Side-chain chemistry of a minibinder against a VOC family protein

A surface that mixes charged side chains, nonpolar patches and exposed backbone is hard to cover, because a binder must displace water without leaving polar groups unpaired. The site considered here, on a VOC family protein from Pseudomonadota, poses this problem to a 73-residue helical minibinder. All structures and effects on binding described below are computed predictions, not laboratory measurements.

Target sequence: MKRKLAQIGYVTRDLEKALDYWIDVVGAGPFFYADYEPENQVYRGAPTHIRFRNAYGYLGGMQVEVIQQLTEGESAYTEALSGSEDIPLGGLPHHVALLHNGYDEIVAQFLDAGAALCYDAFVEGAGRFCYLDTRRQIGSFLELIEHSEIFEAASERMRLAHEGWDGTRPRRSIEEVMS

Starting binder sequence: PLTAAEHVKALYPMIERVMKENKGATIKEAQKAVHKELLKYLKRVGVPKGSDRATFFKQFAKSYVRENPEILQ

Predicted complex (target, then binder):
Amino acid sequence: MKRKLAQIGYVTRDLEKALDYWIDVVGAGPFFYADYEPENQVYRGAPTHIRFRNAYGYLGGMQVEVIQQLTEGESAYTEALSGSEDIPLGGLPHHVALLHNGYDEIVAQFLDAGAALCYDAFVEGAGRFCYLDTRRQIGSFLELIEHSEIFEAASERMRLAHEGWDGTRPRRSIEEVMS
Amino acid sequence: PLTAAEHVKALYPMIERVMKENKGATIKEAQKAVHKELLKYLKRVGVPKGSDRATFFKQFAKSYVRENPEILQ
């Protein structure tokens, strides 16, 4: 089975301020916005319903994801931010993301190895993902993302947008790369 | 006792059987039928309610029905 480390993820209370730093100082971008409100969400075994805003942008070959939760409620995002009054300008490091064919088998393998299932959701048209609480094992959450030709193609378009980027239009809609 | 990975393999034919028994059903109707059979399976094999495994298997089954609607046709 082949695994791919595909993304580094950050959480913030102020997405626009975080993106200013990633764009203007770090040099990542352009960033593509997507709002998610999955109908089927489970947080640590309990049904839940949150809405969150993701921004995806590239720096070289690495996808950077910055996330702001838009609704009240406990989540993998708020529990990471809990007790942190002074959030880093670019967001708090939250997860690394792993892609693999055979998503169900890989999630099961991590559960068998003792990882806790923190969040499980399905995004219509994109696929399943989860956060495993691996902070004790590797210092961050681990996101497992179901392989999707749609998401993979969108990711490649985002990478190409970064590669030839002249710095204009640093904030874009994910719909520009979804086709 | 089986590992979570072994349970996943055992669940595929159960989910498909229930879906084939519910041809013509909507996705939500089929998910409800599969959920009922999944709960019987989990009780039989001793997977505790509220466990991470039980949570995952419920989401796995729900997603499998959603992603394979042709089985219902």
């Amino acid at each position: 089975m082949k695994r791919k480390l595909a993304q580094i993820g950050y959480v913030t209370r102020d997405l626009e301020k975080a993106l200013d730093y990633w764009i203007d100082v770090v040099g990542a971008g352009p960033f593509f916005y997507a709002d998610y409100e999955p109908e089927n969400q489970v947080y640590r075994g309990a049904p839940t319903h949150i809405r969150f805003r993701n921004a995806y942008g590239y720096l070289g070959g690495m996808q950077v994801e910055v996330i702001q939760q838009l609704t009240e409620g406990e989540s993998a995002y708020t529990e990471a931010l809990s007790g942190s009054e002074d959030i880093p300008l670019g967001g708090l490091p939250h997860h690394v993301a792993l892609l693999h064919n055979g998503y169900d088998e890989i999630v099961a393998q991590f559960l068998d190895a003792g990882a806790a299932l923190c969040y499980d959701a399905f995004v219509e048209g994109a696929g399943r993902f989860c956060y495993l609480d691996t902070r004790r094992q590797i210092g961050s959450f681990l996101e497992l993302i179901e392989h999707s030709e749609i998401f993979e193609a969108a990711s490649e378009r985002m990478r190409l947008a970064h590669e030839g980027w002249d710095g204009t239009r640093p904030r874009r809609s994910i719909e520009e790369v979804m086709s | 006792p089986l590992t979570a990975a072994e349970h996943v393999k055992a669940l595929y034919p159960m989910i498909e059987r229930v879906m084939k028994e519910n041809k013509g059903a909507t996705i939500k109707e089929a998910q409800k039928a599969v959920h009922k059979e999944l709960l019987k399976y989990l009780k039989r094999v001793g997977v505790p309610k509220g466990s991470d495994r039980a949570t995952f298997f419920k989401q796995f089954a729900k997603s499998y029905v959603r992603e394979n609607p042709e089985i219902l046709q």

The starting binder meets the target through its first and third helices. Each design is made from the running best, and its mutations are carried forward only if it does better.

As for phenylalanine 56 to tryptophan with arginine 66 to leucine, both in the third helix, the design is predicted to bind worse. The larger ring still rests against target Asp104, Val107 and Leu111 but loses Ala108, while Leu66 touches target Phe122 as the arginine does. Binder Tyr12 gains a hydrogen bond to target Asp104. The loss cannot be assigned to either mutation alone.

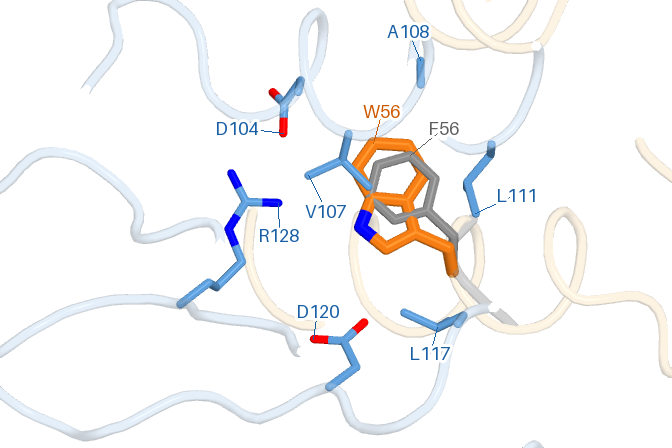
Phenylalanine 56 to tryptophan, with the old side chain gray, the new one orange, and target residues including Asp104, Val107, Ala108 and Leu111 blue. Dashes in these pictures mark polar contacts in a single prediction; the description keeps to bonds found in a majority of the models.

It seems from the prediction that the tyrosine 12 to arginine variant binds more strongly than the running best. Tyr12, in the first helix, only grazes target Asp104, whereas arginine forms salt bridges with Asp104 and Glu105. A long, positive side chain probably suits this acidic patch. Binder Ser63 also gains hydrogen bonds to target Arg128 and Glu146, as does binder Glu67 to target His147. Arg12 is carried forward.

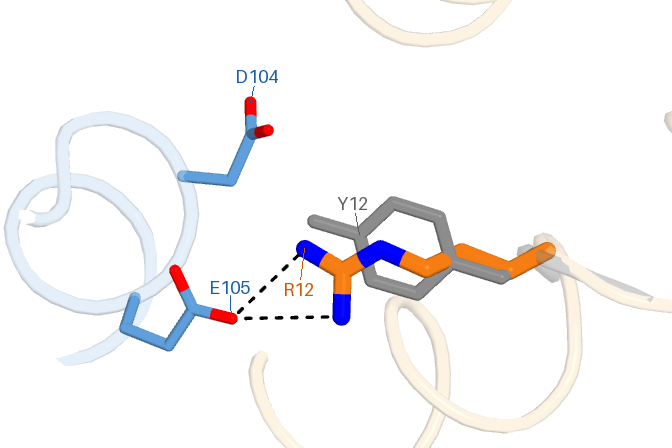
Tyrosine 12 to arginine, beside target Asp104 and Glu105.

Predicted affinity after aspartate 52 to valine with arginine 66 to leucine is greatly reduced. In the running best, Asp52 of the third helix hydrogen bonds to the backbone of target Leu117, and Arg66 pairs with target Glu39. Neither nonpolar replacement can make such bonds, but the variant cannot be placed reliably on the target, so its contacts are unknown.

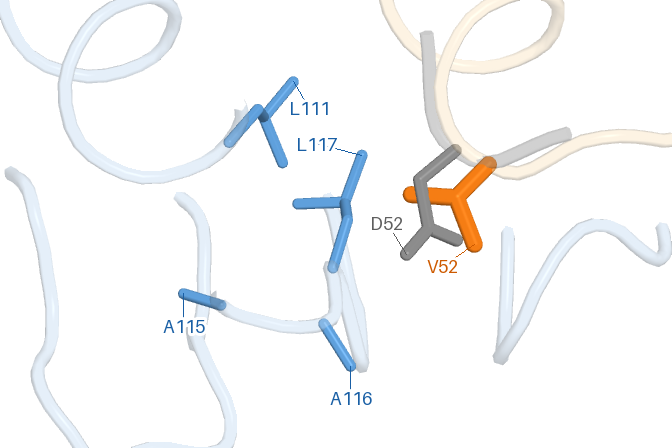
Aspartate 52 to valine, near target Leu111, Ala115, Ala116 and Leu117.

Aspartate 52 to histidine is expected to leave the binder holding the target far less tightly. Again no dependable arrangement of the complex emerges, and here a single mutation is responsible. The bulkier ring presumably cannot stand in for the carboxylate at the backbone of target Leu117.

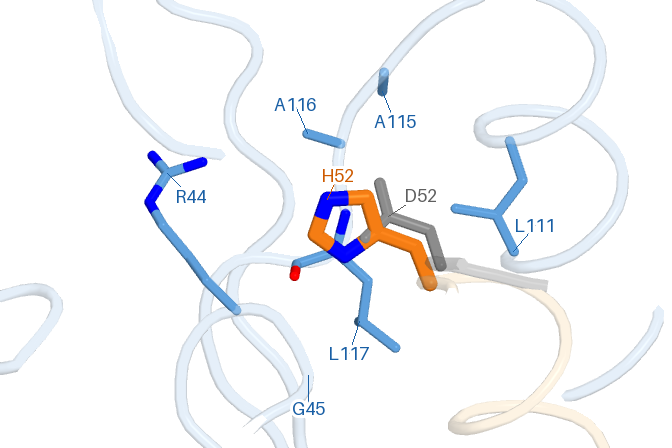
Aspartate 52 to histidine, with target Arg44, Gly45, Ala116 and Leu117.

Here alanine 5 to phenylalanine, in the first helix, sharply lowers predicted binding. The backbone hydrogen bond to target Asp112 survives and the ring settles against target Glu105, but binder Ser63 and Glu67 lose their hydrogen bonds to target Glu146 and His147. The added bulk may shift the binder enough to disturb distant contacts.

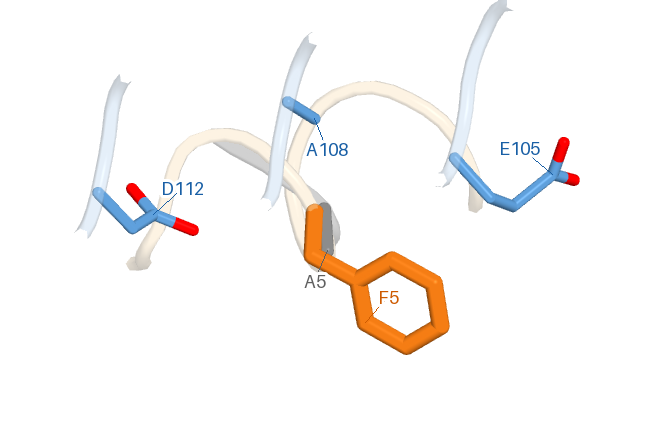
Alanine 5 to phenylalanine, beside target Glu105, Ala108 and Asp112.

The variant combining phenylalanine 56 to isoleucine with phenylalanine 60 to asparagine is modelled as much the weaker binder. In the running best, Phe56 covers target Val107, Ala108 and Leu111, and both rings touch Asp104. Removing them plausibly gives up too much nonpolar surface, though the new complex is too uncertain to confirm this.

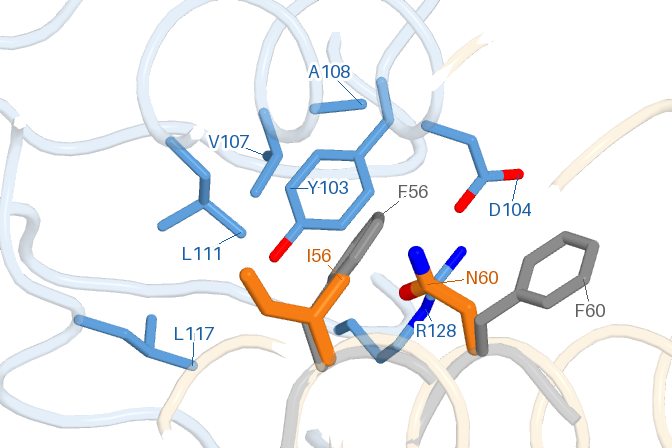
Phenylalanine 56 to isoleucine and phenylalanine 60 to asparagine, overlaid on the earlier design's pose, with target Asp104, Val107, Ala108 and Leu111.

With phenylalanine 60 to methionine and serine 63 to glycine, the binder ends up binding better in the prediction. Met60 lies against target Asp104 as the ring does, while Gly63 gives up the serine's hydrogen bonds to target Arg128 and Glu146. These contacts do not explain the gain, and neither mutation is tested alone. Both third-helix changes join the running best.

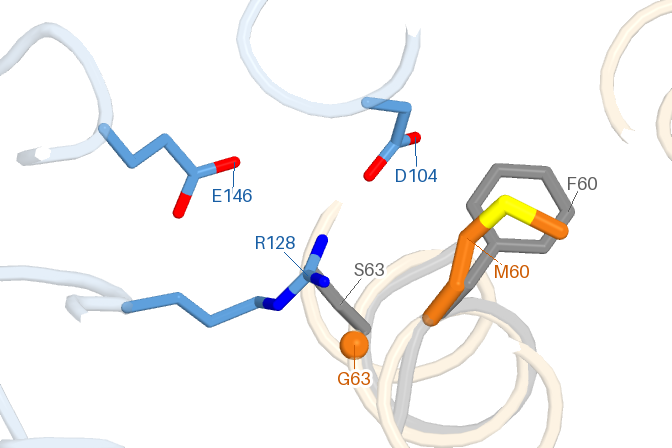
Phenylalanine 60 to methionine and serine 63 to glycine, with target Asp104, Arg128 and Glu146.

The design with phenylalanine 56 to tyrosine and lysine 62 to alanine seems, as computed, to bind far less strongly than the running best. Tyr56 keeps the ring's packing and adds hydrogen bonds to the side chain and backbone of target Asp104. Ala62 loses the lysine's faint contact with target Asn40. Extra hydrogen bonds evidently do not guarantee improvement.

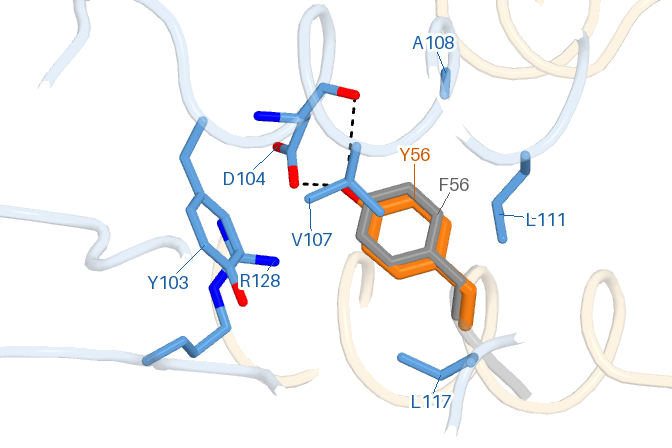
Phenylalanine 56 to tyrosine, among target Asp104, Val107, Ala108 and Leu111.

Computed affinity after phenylalanine 56 to isoleucine alone is reduced. Isoleucine keeps target Val107 and Leu111 and reaches Leu117, but lets go of Asp104. Binder Arg66 also comes close to the like charge of target Arg128. A branched side chain may fit this patch less well than a flat ring.

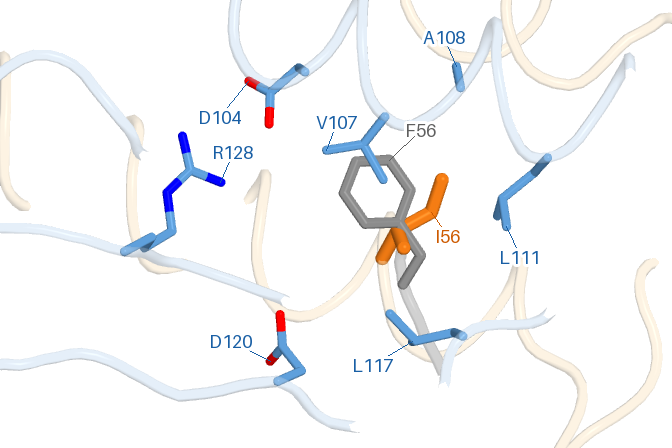
Phenylalanine 56 to isoleucine, with target Asp104, Val107, Leu111 and Leu117.

Methionine 60 to histidine is predicted to leave the binder attached far less tightly. Histidine retains the contact with target Asp104 and adds a hydrogen bond to it, so the contacts offer no clear cause. Stripping water from a polar ring may cost more than the bond repays.

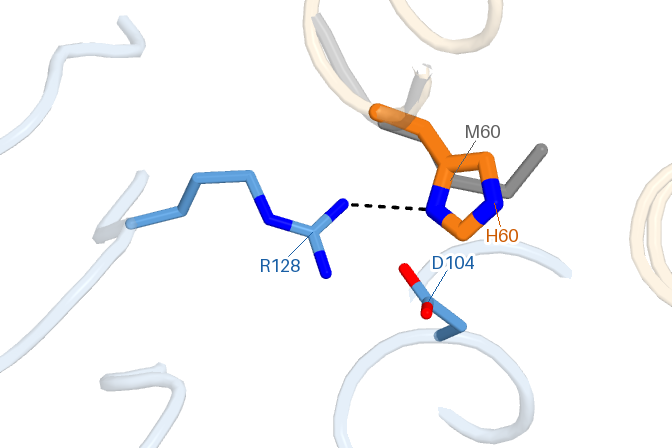
Methionine 60 to histidine, beside target Asp104 and Arg128.

Here phenylalanine 56 to tyrosine, on its own, lowers modelled binding. The ring still meets target Asp104, Val107 and Leu111, and now hydrogen bonds to Asp104, but a hydroxyl may be costly to bury. The drop is smaller than when lysine 62 to alanine accompanies it, which suggests that binder Lys62 contributes despite its faint contact.

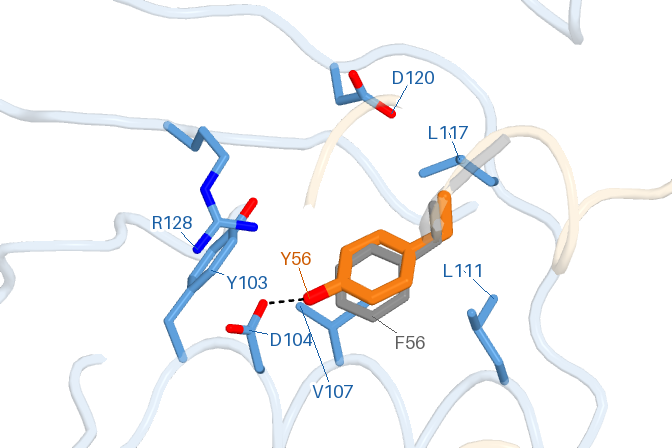
Phenylalanine 56 to tyrosine, near target Tyr103, Asp104, Val107 and Leu111.

Built from the running best, the glutamate 67 to lysine variant is predicted to be the stronger binder. Glu67, late in the third helix, sits near the negative charge of target Glu146. Lysine lies against that residue and forms a salt bridge, probably turning repulsion into attraction. In addition, binder Gln59 reaches target Phe122, while binder Lys62 and Arg66 hydrogen bond to target Asn40 and the Val123 backbone, respectively. Lys67 is carried forward.

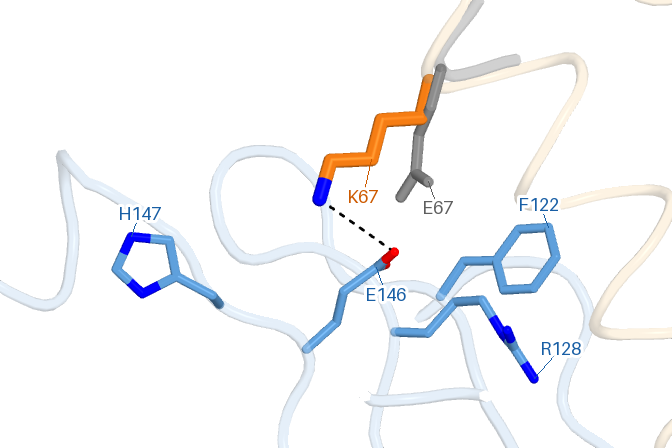
Glutamate 67 to lysine, with target Phe122, Arg128, Glu146 and His147.

As for aspartate 52 to phenylalanine, the design is computed to bind much worse. The ring preserves contact with target Ala116 and Leu117 and extends to Arg44, but cannot hydrogen bond to the Leu117 backbone. Added packing appears to be a poor substitute for that bond.

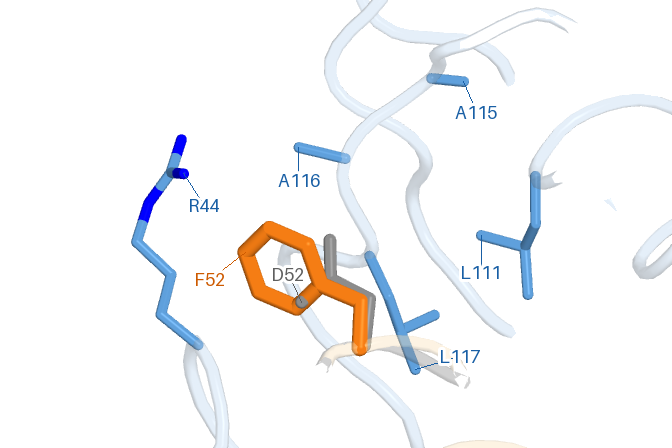
Aspartate 52 to phenylalanine, beside target Arg44, Ala116 and Leu117.

In the prediction, the threonine 3 to histidine variant seems to bind less strongly than the running best. Either residue, in the loop before the first helix, touches target Asp112. With histidine, however, binder Ala5 loses its backbone hydrogen bond to Asp112, and binder Gln59 and Lys62 lose their respective interactions with target Phe122 and Asn40. The larger side chain may alter how the binder sits.

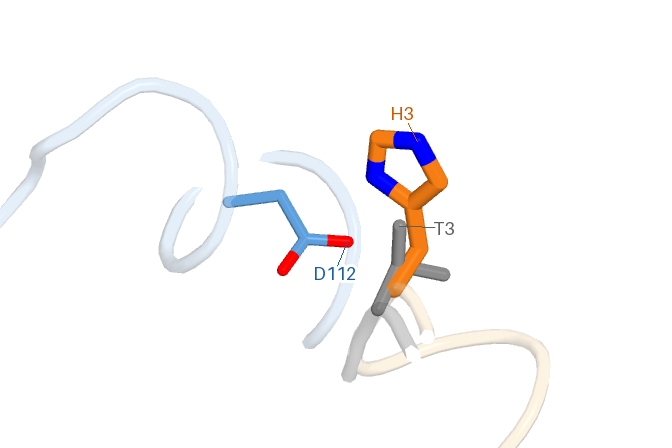
Threonine 3 to histidine, next to target Asp112.

Expected affinity after glutamine 59 to valine is greatly reduced. From the middle of the third helix, Gln59 hydrogen bonds to the backbone of target Asn40 and Asp120 and to the Asp120 side chain, while touching Val42 and Phe122. Valine merely rests on Asp120, and binder Arg66 loses its bond to target Val123. Both the reach and the amide of glutamine probably matter.

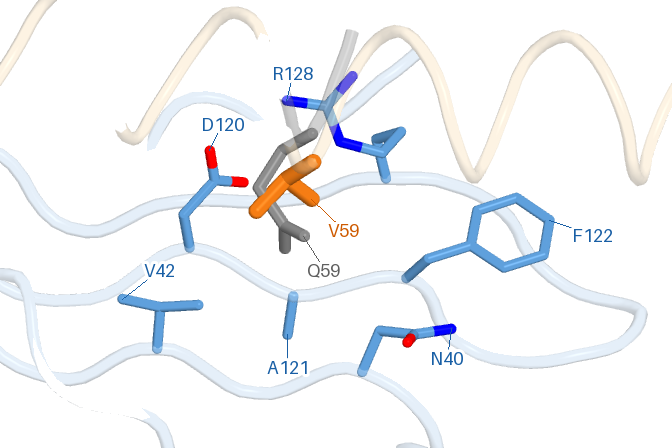
Glutamine 59 to valine, among target Asn40, Val42, Asp120 and Phe122.

Aspartate 52 to alanine leaves the binder, as modelled, holding the target less tightly. Alanine makes no lasting contact, so the hydrogen bond to target Leu117 disappears, and binder Gln59 loses its bond to the backbone of target Asp120. Since a small replacement also does worse, crowding alone is unlikely to explain this position's sensitivity.

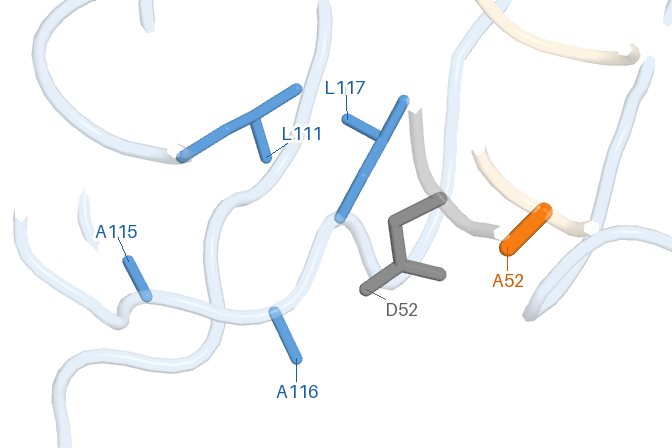
Aspartate 52 to alanine, near target Leu111, Ala115, Ala116 and Leu117.

Here aspartate 52 to isoleucine lowers computed binding. Isoleucine only brushes target Arg44, Gly45 and Leu117, and binder Phe56 trades target Asp104 and Ala108 for Leu117. The aspartate's hydrogen bond may therefore help to position the neighbouring turn of helix.

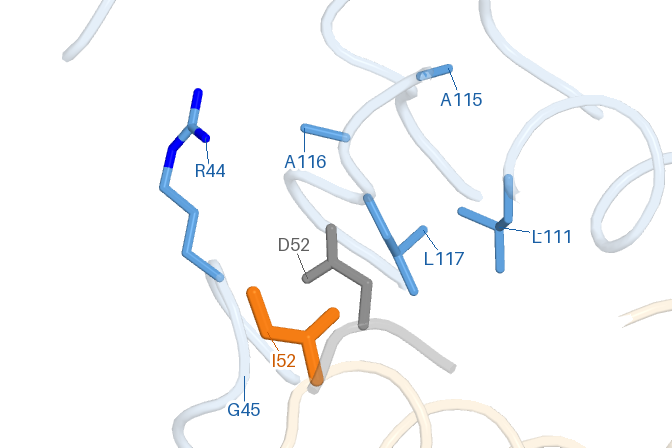
Aspartate 52 to isoleucine, with target Arg44, Gly45, Ala116 and Leu117.

Made from the running best, the glycine 63 to arginine variant is predicted to be the weaker binder. Where glycine hardly meets the target, arginine forms salt bridges with Asp104 and Glu146 and lies against Phe122 and the positively charged Arg128. Binder Lys67 loses its packing against target Glu146, and binder Arg66 its bond to target Val123. Repulsion and displaced neighbours may outweigh the new salt bridges.

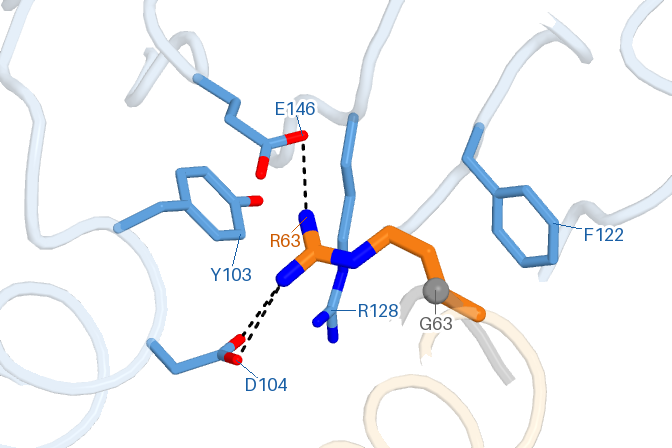
Glycine 63 to arginine, among target Asp104, Phe122, Arg128 and Glu146.

The best design overall carries tyrosine 12 to arginine, phenylalanine 60 to methionine, serine 63 to glycine and glutamate 67 to lysine. It is predicted to bind far better than the starting binder, and its interface is modelled with confidence.

Final binder sequence: PLTAAEHVKALRPMIERVMKENKGATIKEAQKAVHKELLKYLKRVGVPKGSDRATFFKQMAKGYVRKNPEILQ

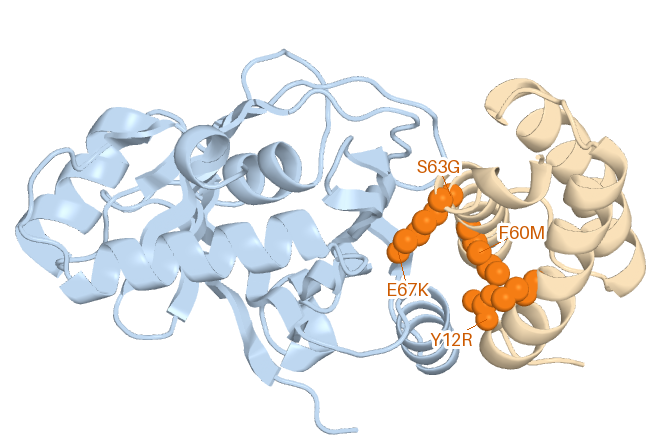
The whole final complex, with the target pale blue, the binder pale orange, and side chains that differ from the start as orange spheres.

Against this target, the predictions favor a third helix anchored by Asp52, Phe56 and Gln59. These supply a short carboxylate for the backbone of target Leu117, a plain aromatic ring for the patch around target Val107 and Leu111, and a long amide for target Asn40 and Asp120. They also favor positive side chains at binder position 12, facing target Asp104 and Glu105, and at position 67, facing target Glu146. Binder Met60 and Gly63 are favored as a pair, and there is indirect support for keeping Lys62.

The predictions disfavor bulky rings at binder positions 3 and 5, histidine at 60, arginine at 63 beside target Arg128, and every replacement tried at 52, 56 and 59. Matching charge at the edges of the interface fares better than adding polar contacts at its centre.